Interviewer: What surface does the binder cover on this target, a DUF3168 domain-containing protein from Pseudomonadota?

Designer: The binder, a nanobody, lies across beta strands and adjoining loops, where leucines and a valine sit among arginines and glutamates. All structures and binding outcomes here are computed predictions, with nothing measured experimentally.

Interviewer: The target sequence is: MSAERSFHAALLAGLRAGLGAQVNAIVQGPSATAAAPYVELGELLAGDWSTKDAAGRELRSLVLIRDGSDVPDRAQALGDAAEAALSSLGPALGDWRLVSLVLIRRRLVRERPGWLVLLEHRARLLAG

The starting nanobody, numbered sequentially rather than by an antibody scheme, is: QVQLVESGGGLVQAGGSLRLSCAASGITLDDYINAWYRQDPGKQRALVARIITELLKKYDDSVKGRFTISRDNAKNTVHLQMNSLKPEDTAVYYCNALDPGGETEYWGQGTQVTVSS

Co-folded model of the target and the binder:
Amino acid sequence: MSAERSFHAALLAGLRAGLGAQVNAIVQGPSATAAAPYVELGELLAGDWSTKDAAGRELRSLVLIRDGSDVPDRAQALGDAAEAALSSLGPALGDWRLVSLVLIRRRLVRERPGWLVLLEHRARLLAG
Amino acid sequence: QVQLVESGGGLVQAGGSLRLSCAASGITLDDYINAWYRQDPGKQRALVARIITELLKKYDDSVKGRFTISRDNAKNTVHLQMNSLKPEDTAVYYCNALDPGGETEYWGQGTQVTVSS
């Protein structure tokens, strides 16, 4: 299984375990029918991060949390829960080892209606 | 004082390309949602492309696959690469920066794009 697929599966499983009881849905890509609050997994960008001795991948991931409340408090709390869930990933992801998972950006964005919490991470994985 | 200055517009033949640039002063564009809008005579401005992050971009259906929005944080600029231009792309294009909280919005003065058949 590729690093991308292994990481994506771990990300989805971690979010479901950490936030599944608090949200109406966890979806992959945009959804016209999901009711807030929900989590959306964005695109996963991959690049080479190989060392001399091992195949490696660098991944950029996006987790979107949408809440319909007029105030941002629940979206922010769900953002906190999502960060906590992601901090528990790994280190073994099938044939890959998660070497690091770093928060690149967290942003609160006003949507009408509601709020979006955006989490962008950089993951680095090595085979073996 | 905040200023957004567009450049790169002009006259081009159908099938050609243009790269619009928007230089910002007084704000850091990376702290904002950046967008390009177009305006046809007598109409309201319409969204062409928006960048929230490099991983989250939105395009009008009419320009998908032809236009690409990007941001250069080192130069504090946002760009619109316009490929495979059509006469219907003719409009004034505006750079826009919107505060993520939705309270403050800035506009450039616009740059004319004219695509001849």

How does the binder substitution Leu55→Asp in CDR2 fare?

Designer: It is predicted to be strongly deleterious. Leu55 rests against the target's Leu45, Arg60, Leu62 and Glu120, whereas the aspartate candidate cannot be placed reliably. A negative charge probably sits badly beside leucines and a glutamate.

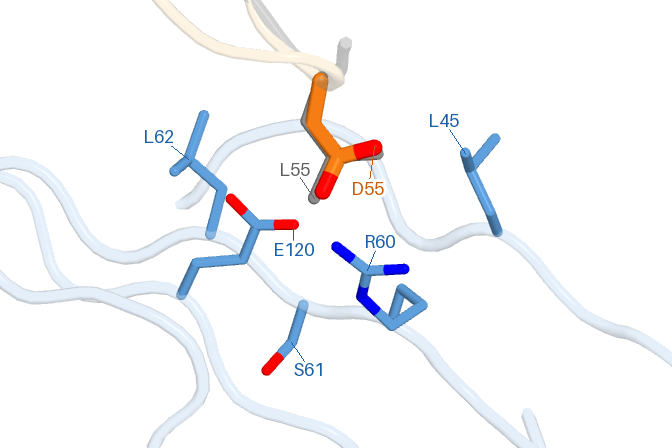
Leu55→Asp is overlaid on the earlier pose, with the old side chain gray, the new one orange, and target Leu45, Arg60, Leu62 and Glu120 blue. Throughout, dashed lines are the polar contacts of just the one model drawn; the text follows the consensus of the predictions, so the two can differ.

Interviewer: What about its neighbor, Leu56→Tyr?

Designer: That is predicted to be neutral. Leucine touches target Leu64, while tyrosine also reaches Leu62 and Leu118 and hydrogen-bonds to Arg66. The added contacts bring no clear advantage, so the starting design stays.

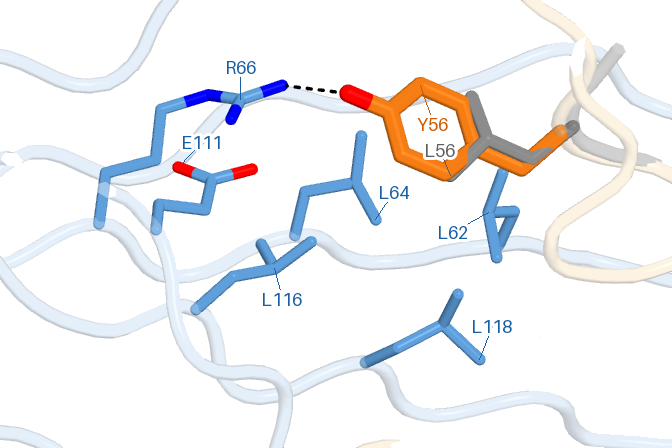
Leu56→Tyr is shown with target Leu62, Leu64, Arg66 and Leu118.

Interviewer: And Leu55→Ile?

Designer: This candidate is predicted to bind more weakly, and its position on the target is uncertain. Isoleucine is also hydrophobic but branches closer to the backbone, which suggests that shape matters beside target Leu45 and Leu62.

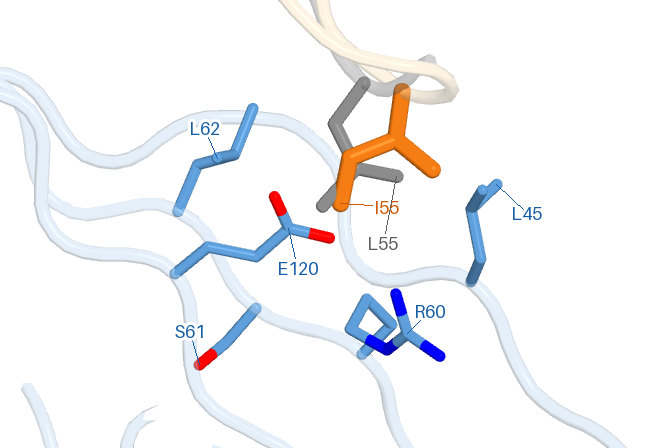
Leu55→Ile is shown with target Leu45, Arg60, Leu62 and Glu120.

Interviewer: In CDR3, what does Pro100→Lys do?

Designer: It is expected to reduce affinity sharply. Proline lies against target Arg107 and Val109, and its backbone hydrogen-bonds to that of Arg110. With lysine, no dependable arrangement emerges, plausibly because those arginines repel another positive charge.

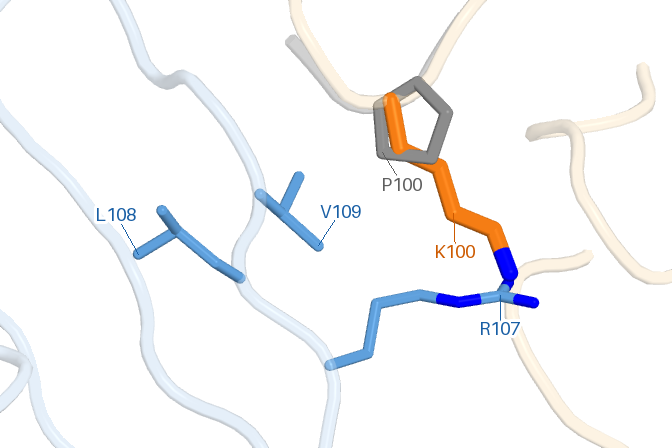
Pro100→Lys is overlaid on the earlier pose beside target Arg107, Leu108 and Val109.

Interviewer: And Gly102→Ser, in the same loop?

Designer: It comes out behind in the prediction. Glycine only grazes target Arg110 and Arg112, and the serine candidate has no trustworthy placement, so contacts explain little. The loop may need glycine's backbone freedom.

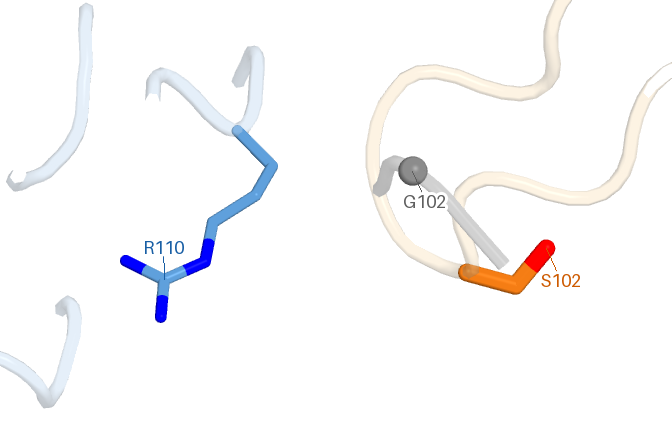
Gly102→Ser is overlaid on the earlier pose beside target Arg110.

Interviewer: How does Leu55→His compare?

Designer: It is predicted to be very harmful, leaving the binding geometry unresolved. A flat, polar ring is probably a poor replacement for leucine against target Leu45 and Leu62.

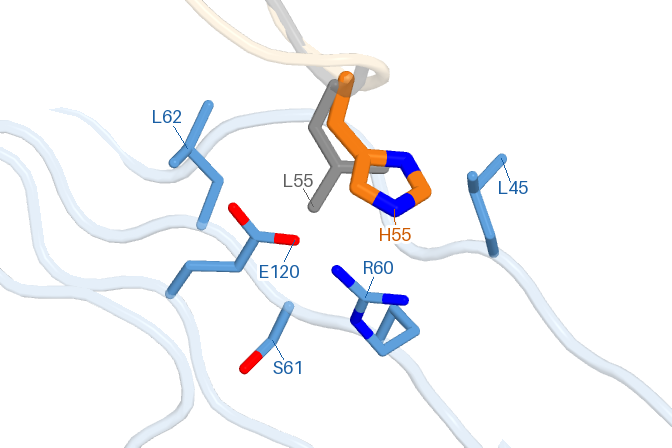
Leu55→His is overlaid on the earlier pose beside target Leu45, Arg60, Leu62 and Glu120.

Interviewer: What happens with Thr53→Phe in CDR2?

Designer: It falls far behind in the prediction. Threonine sits against target Leu118, and with phenylalanine the nanobody finds no convincing fit. The ring may be too bulky there, despite having a hydrophobic neighbor.

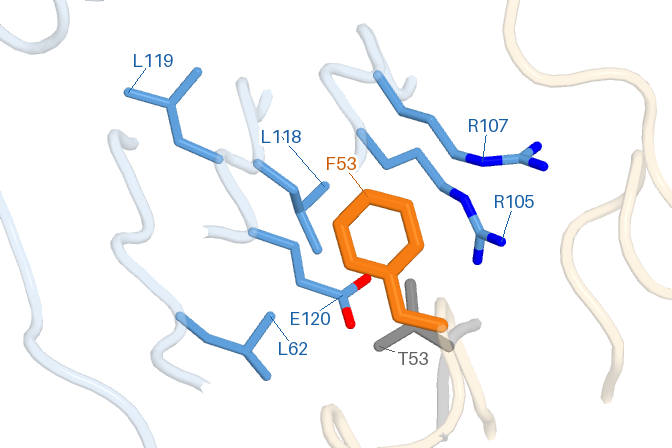
Thr53→Phe is shown with target Leu62, Arg105, Arg107 and Leu118.

Interviewer: And Leu55→Gln?

Designer: Predicted binding is much weaker, with no reliable structure to inspect. Glutamine's amide presumably gives up hydrogen bonds to water without replacing leucine's hydrophobic contact with target Leu45 and Leu62.

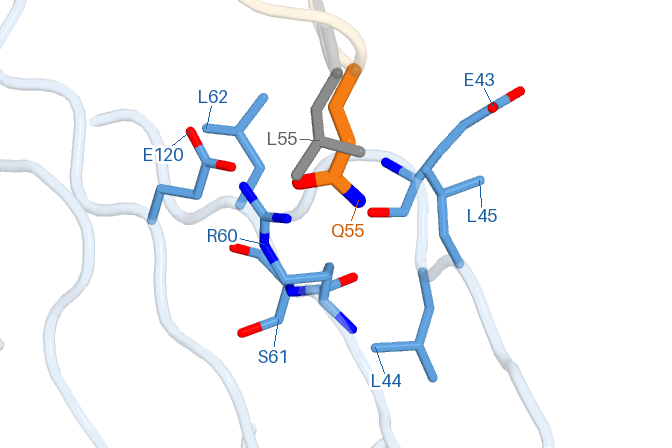
Leu55→Gln is overlaid on the earlier pose beside target Glu43, Leu45, Arg60, Leu62 and Glu120.

Interviewer: What about Leu55→Phe?

Designer: That is predicted to be highly deleterious, and the docking becomes uncertain. Hydrophobicity alone seems insufficient, since a rigid ring may not settle where leucine does.

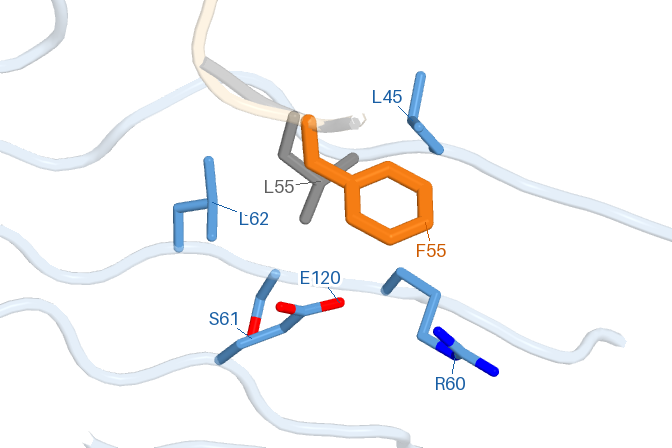
Leu55→Phe is shown with target Leu45, Arg60, Leu62 and Glu120.

Interviewer: And Leu55→Trp?

Designer: It is expected to reduce affinity, again without a clear placement. The setback is smaller than with phenylalanine, so size alone cannot explain the pattern, and leucine's particular shape probably matters. The starting sequence remains the best design so far.

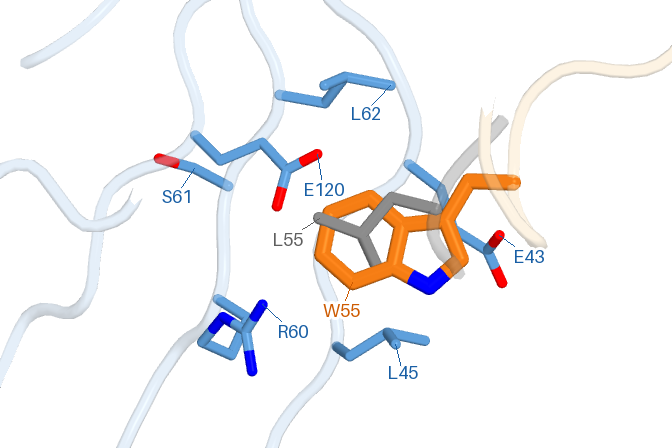
Leu55→Trp is shown with target Glu43, Leu45, Arg60, Leu62 and Glu120.

Interviewer: How does Gly101→Glu in CDR3 fare?

Designer: It is predicted to be beneficial and is carried forward. Glycine brushes target Arg110, and glutamate makes only glancing contact with Leu108, Arg110 and Trp115. No specific contact explains the gain, though a negative charge may suit this arginine-rich surface.

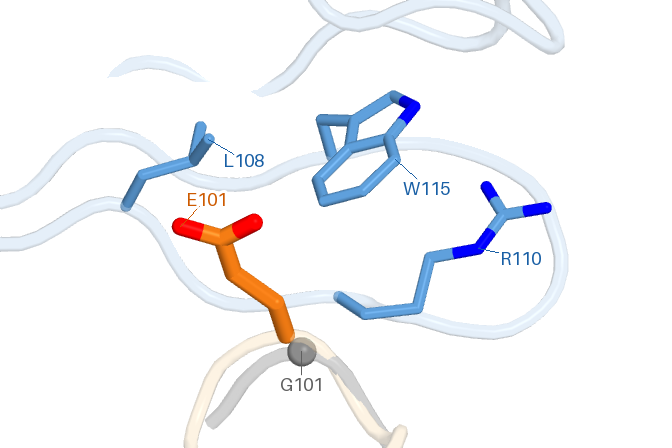
Gly101→Glu is shown with target Leu108, Arg110 and Trp115.

Interviewer: On that background, what does Pro100→Asp do?

Designer: It is expected to enhance affinity, giving a new best design so far. Aspartate keeps the contact with target Val109 and the backbone hydrogen bond to Arg110, and forms a salt bridge with Arg107, which proline merely leaned on. Together with the lysine result, this suggests that charge matters here.

Elsewhere, binder Asp31 gains a salt bridge to target Arg105, and binder Tyr32 a backbone hydrogen bond to Arg107. Binder Asp30 shifts its backbone hydrogen bond from Arg107 to Arg105. Binder Arg71 no longer sits near the like-charged Arg105, and Leu55 loses touch with target Glu120.

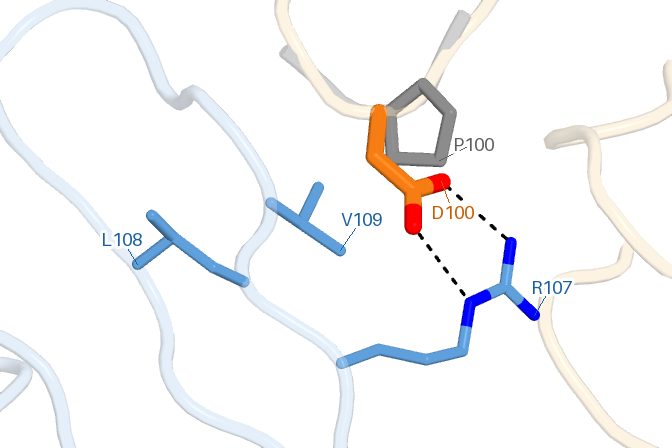
Pro100→Asp is shown with target Arg107, Leu108 and Val109.

Interviewer: What about Asp31→Ser/Leu56→Ile, in CDR1 and CDR2?

Designer: The pair is predicted to be very harmful and is dropped. Serine loses the salt bridge to target Arg105 and only skims Arg105 and Arg107, while binder Tyr32 loses its backbone hydrogen bond. Isoleucine extends from target Leu64 to Leu62 and Leu118, and binder Ile33 meets target Val109. The missing salt bridge is a plausible cause, but neither substitution is seen alone.

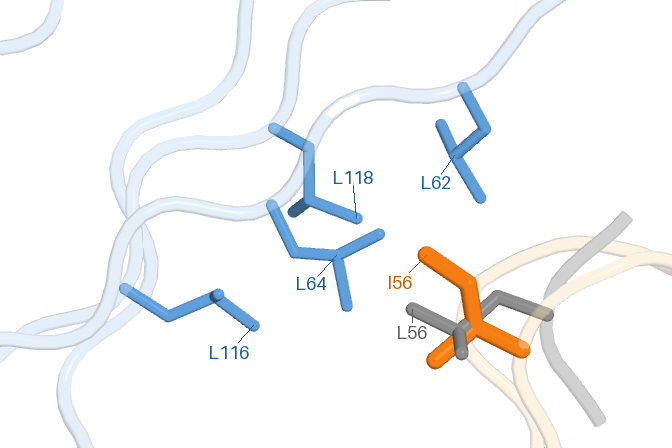
Leu56→Ile is shown with target Leu62, Leu64, Leu116 and Leu118.

Interviewer: And Leu56→Tyr/Leu98→Lys, in CDR2 and CDR3?

Designer: This candidate comes out ahead in the prediction, and both substitutions are kept. Where leucine touches target Leu64, tyrosine spreads over Leu62, Leu64, Leu116 and Leu118 and hydrogen-bonds to Arg66. Position 98 has no lasting target contact before or after. Binder Arg50 gains a salt bridge to target Glu111, while binder Ile33 and Ile52 settle against Val109 and Arg107, respectively.

Tyrosine seems suited to a leucine patch with a polar edge, yet alone it is predicted to be neutral in the starting design. The gain could come from the lysine, the pairing, or tyrosine behaving differently alongside the acidic CDR3.

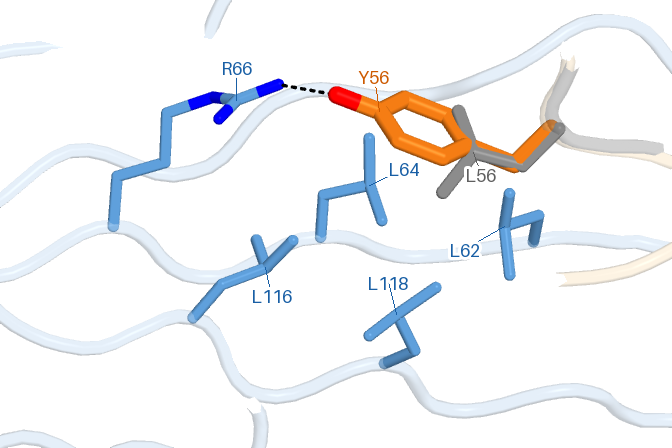
Leu56→Tyr is shown with target Leu62, Leu64, Arg66, Leu116 and Leu118.

Interviewer: How does Asp100→Glu compare?

Designer: It is predicted to bind more weakly than the best design so far, so aspartate stays. Glutamate preserves the salt bridge to target Arg107 and the contacts with Val109 and Arg110, and also lies along Arg107. Binder Tyr32 and Ile52 lose their backbone hydrogen bonds to that arginine, and Asp30 loses its own to Arg105, although Asp30 and Thr53 gain contacts with Arg107. The longer side chain may disturb this network.

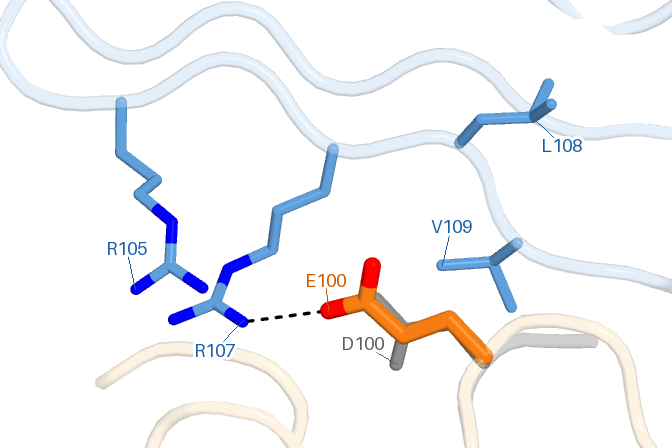
Asp100→Glu is shown with target Arg105, Arg107, Leu108 and Val109.

Interviewer: Which design is best overall?

Designer: The one carrying Leu56→Tyr/Leu98→Lys/Pro100→Asp/Gly101→Glu. It is predicted to bind far more tightly than the start, with moderate confidence in the modelled interface.

Its sequence is: QVQLVESGGGLVQAGGSLRLSCAASGITLDDYINAWYRQDPGKQRALVARIITELYKKYDDSVKGRFTISRDNAKNTVHLQMNSLKPEDTAVYYCNAKDDEGETEYWGQGTQVTVSS

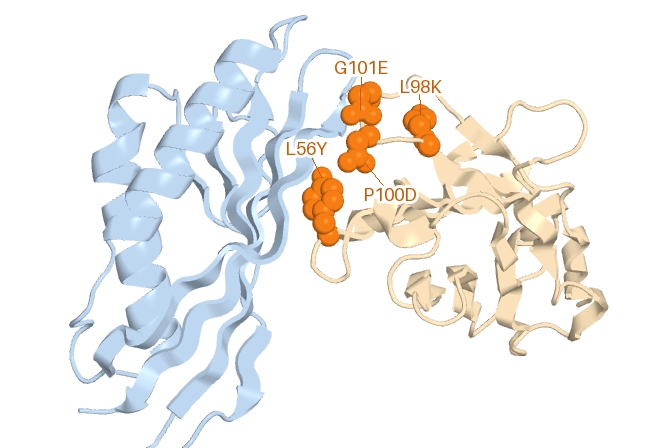
The final complex shows the target in pale blue and the binder in pale orange, with side chains that differ from the start as orange spheres.

Interviewer: What does this target want from a binder?

Designer: The predictions favor acidic residues facing its arginines: binder Asp30 and Asp31 at target Arg105, a short aspartate at 100 against Arg107, and glutamate at 101 near Arg110. Backbone hydrogen bonds from binder Tyr32 and Ile52 also hold Arg107. Over the target's leucines, they favor leucine at 55 above every replacement tried, and accept leucine or tyrosine at 56, with tyrosine ahead when accompanied by Lys98 and the acidic CDR3. They argue against lysine or glutamate at 100, a bulky ring at 53, serine in place of Gly102, and the pairing Asp31→Ser/Leu56→Ile.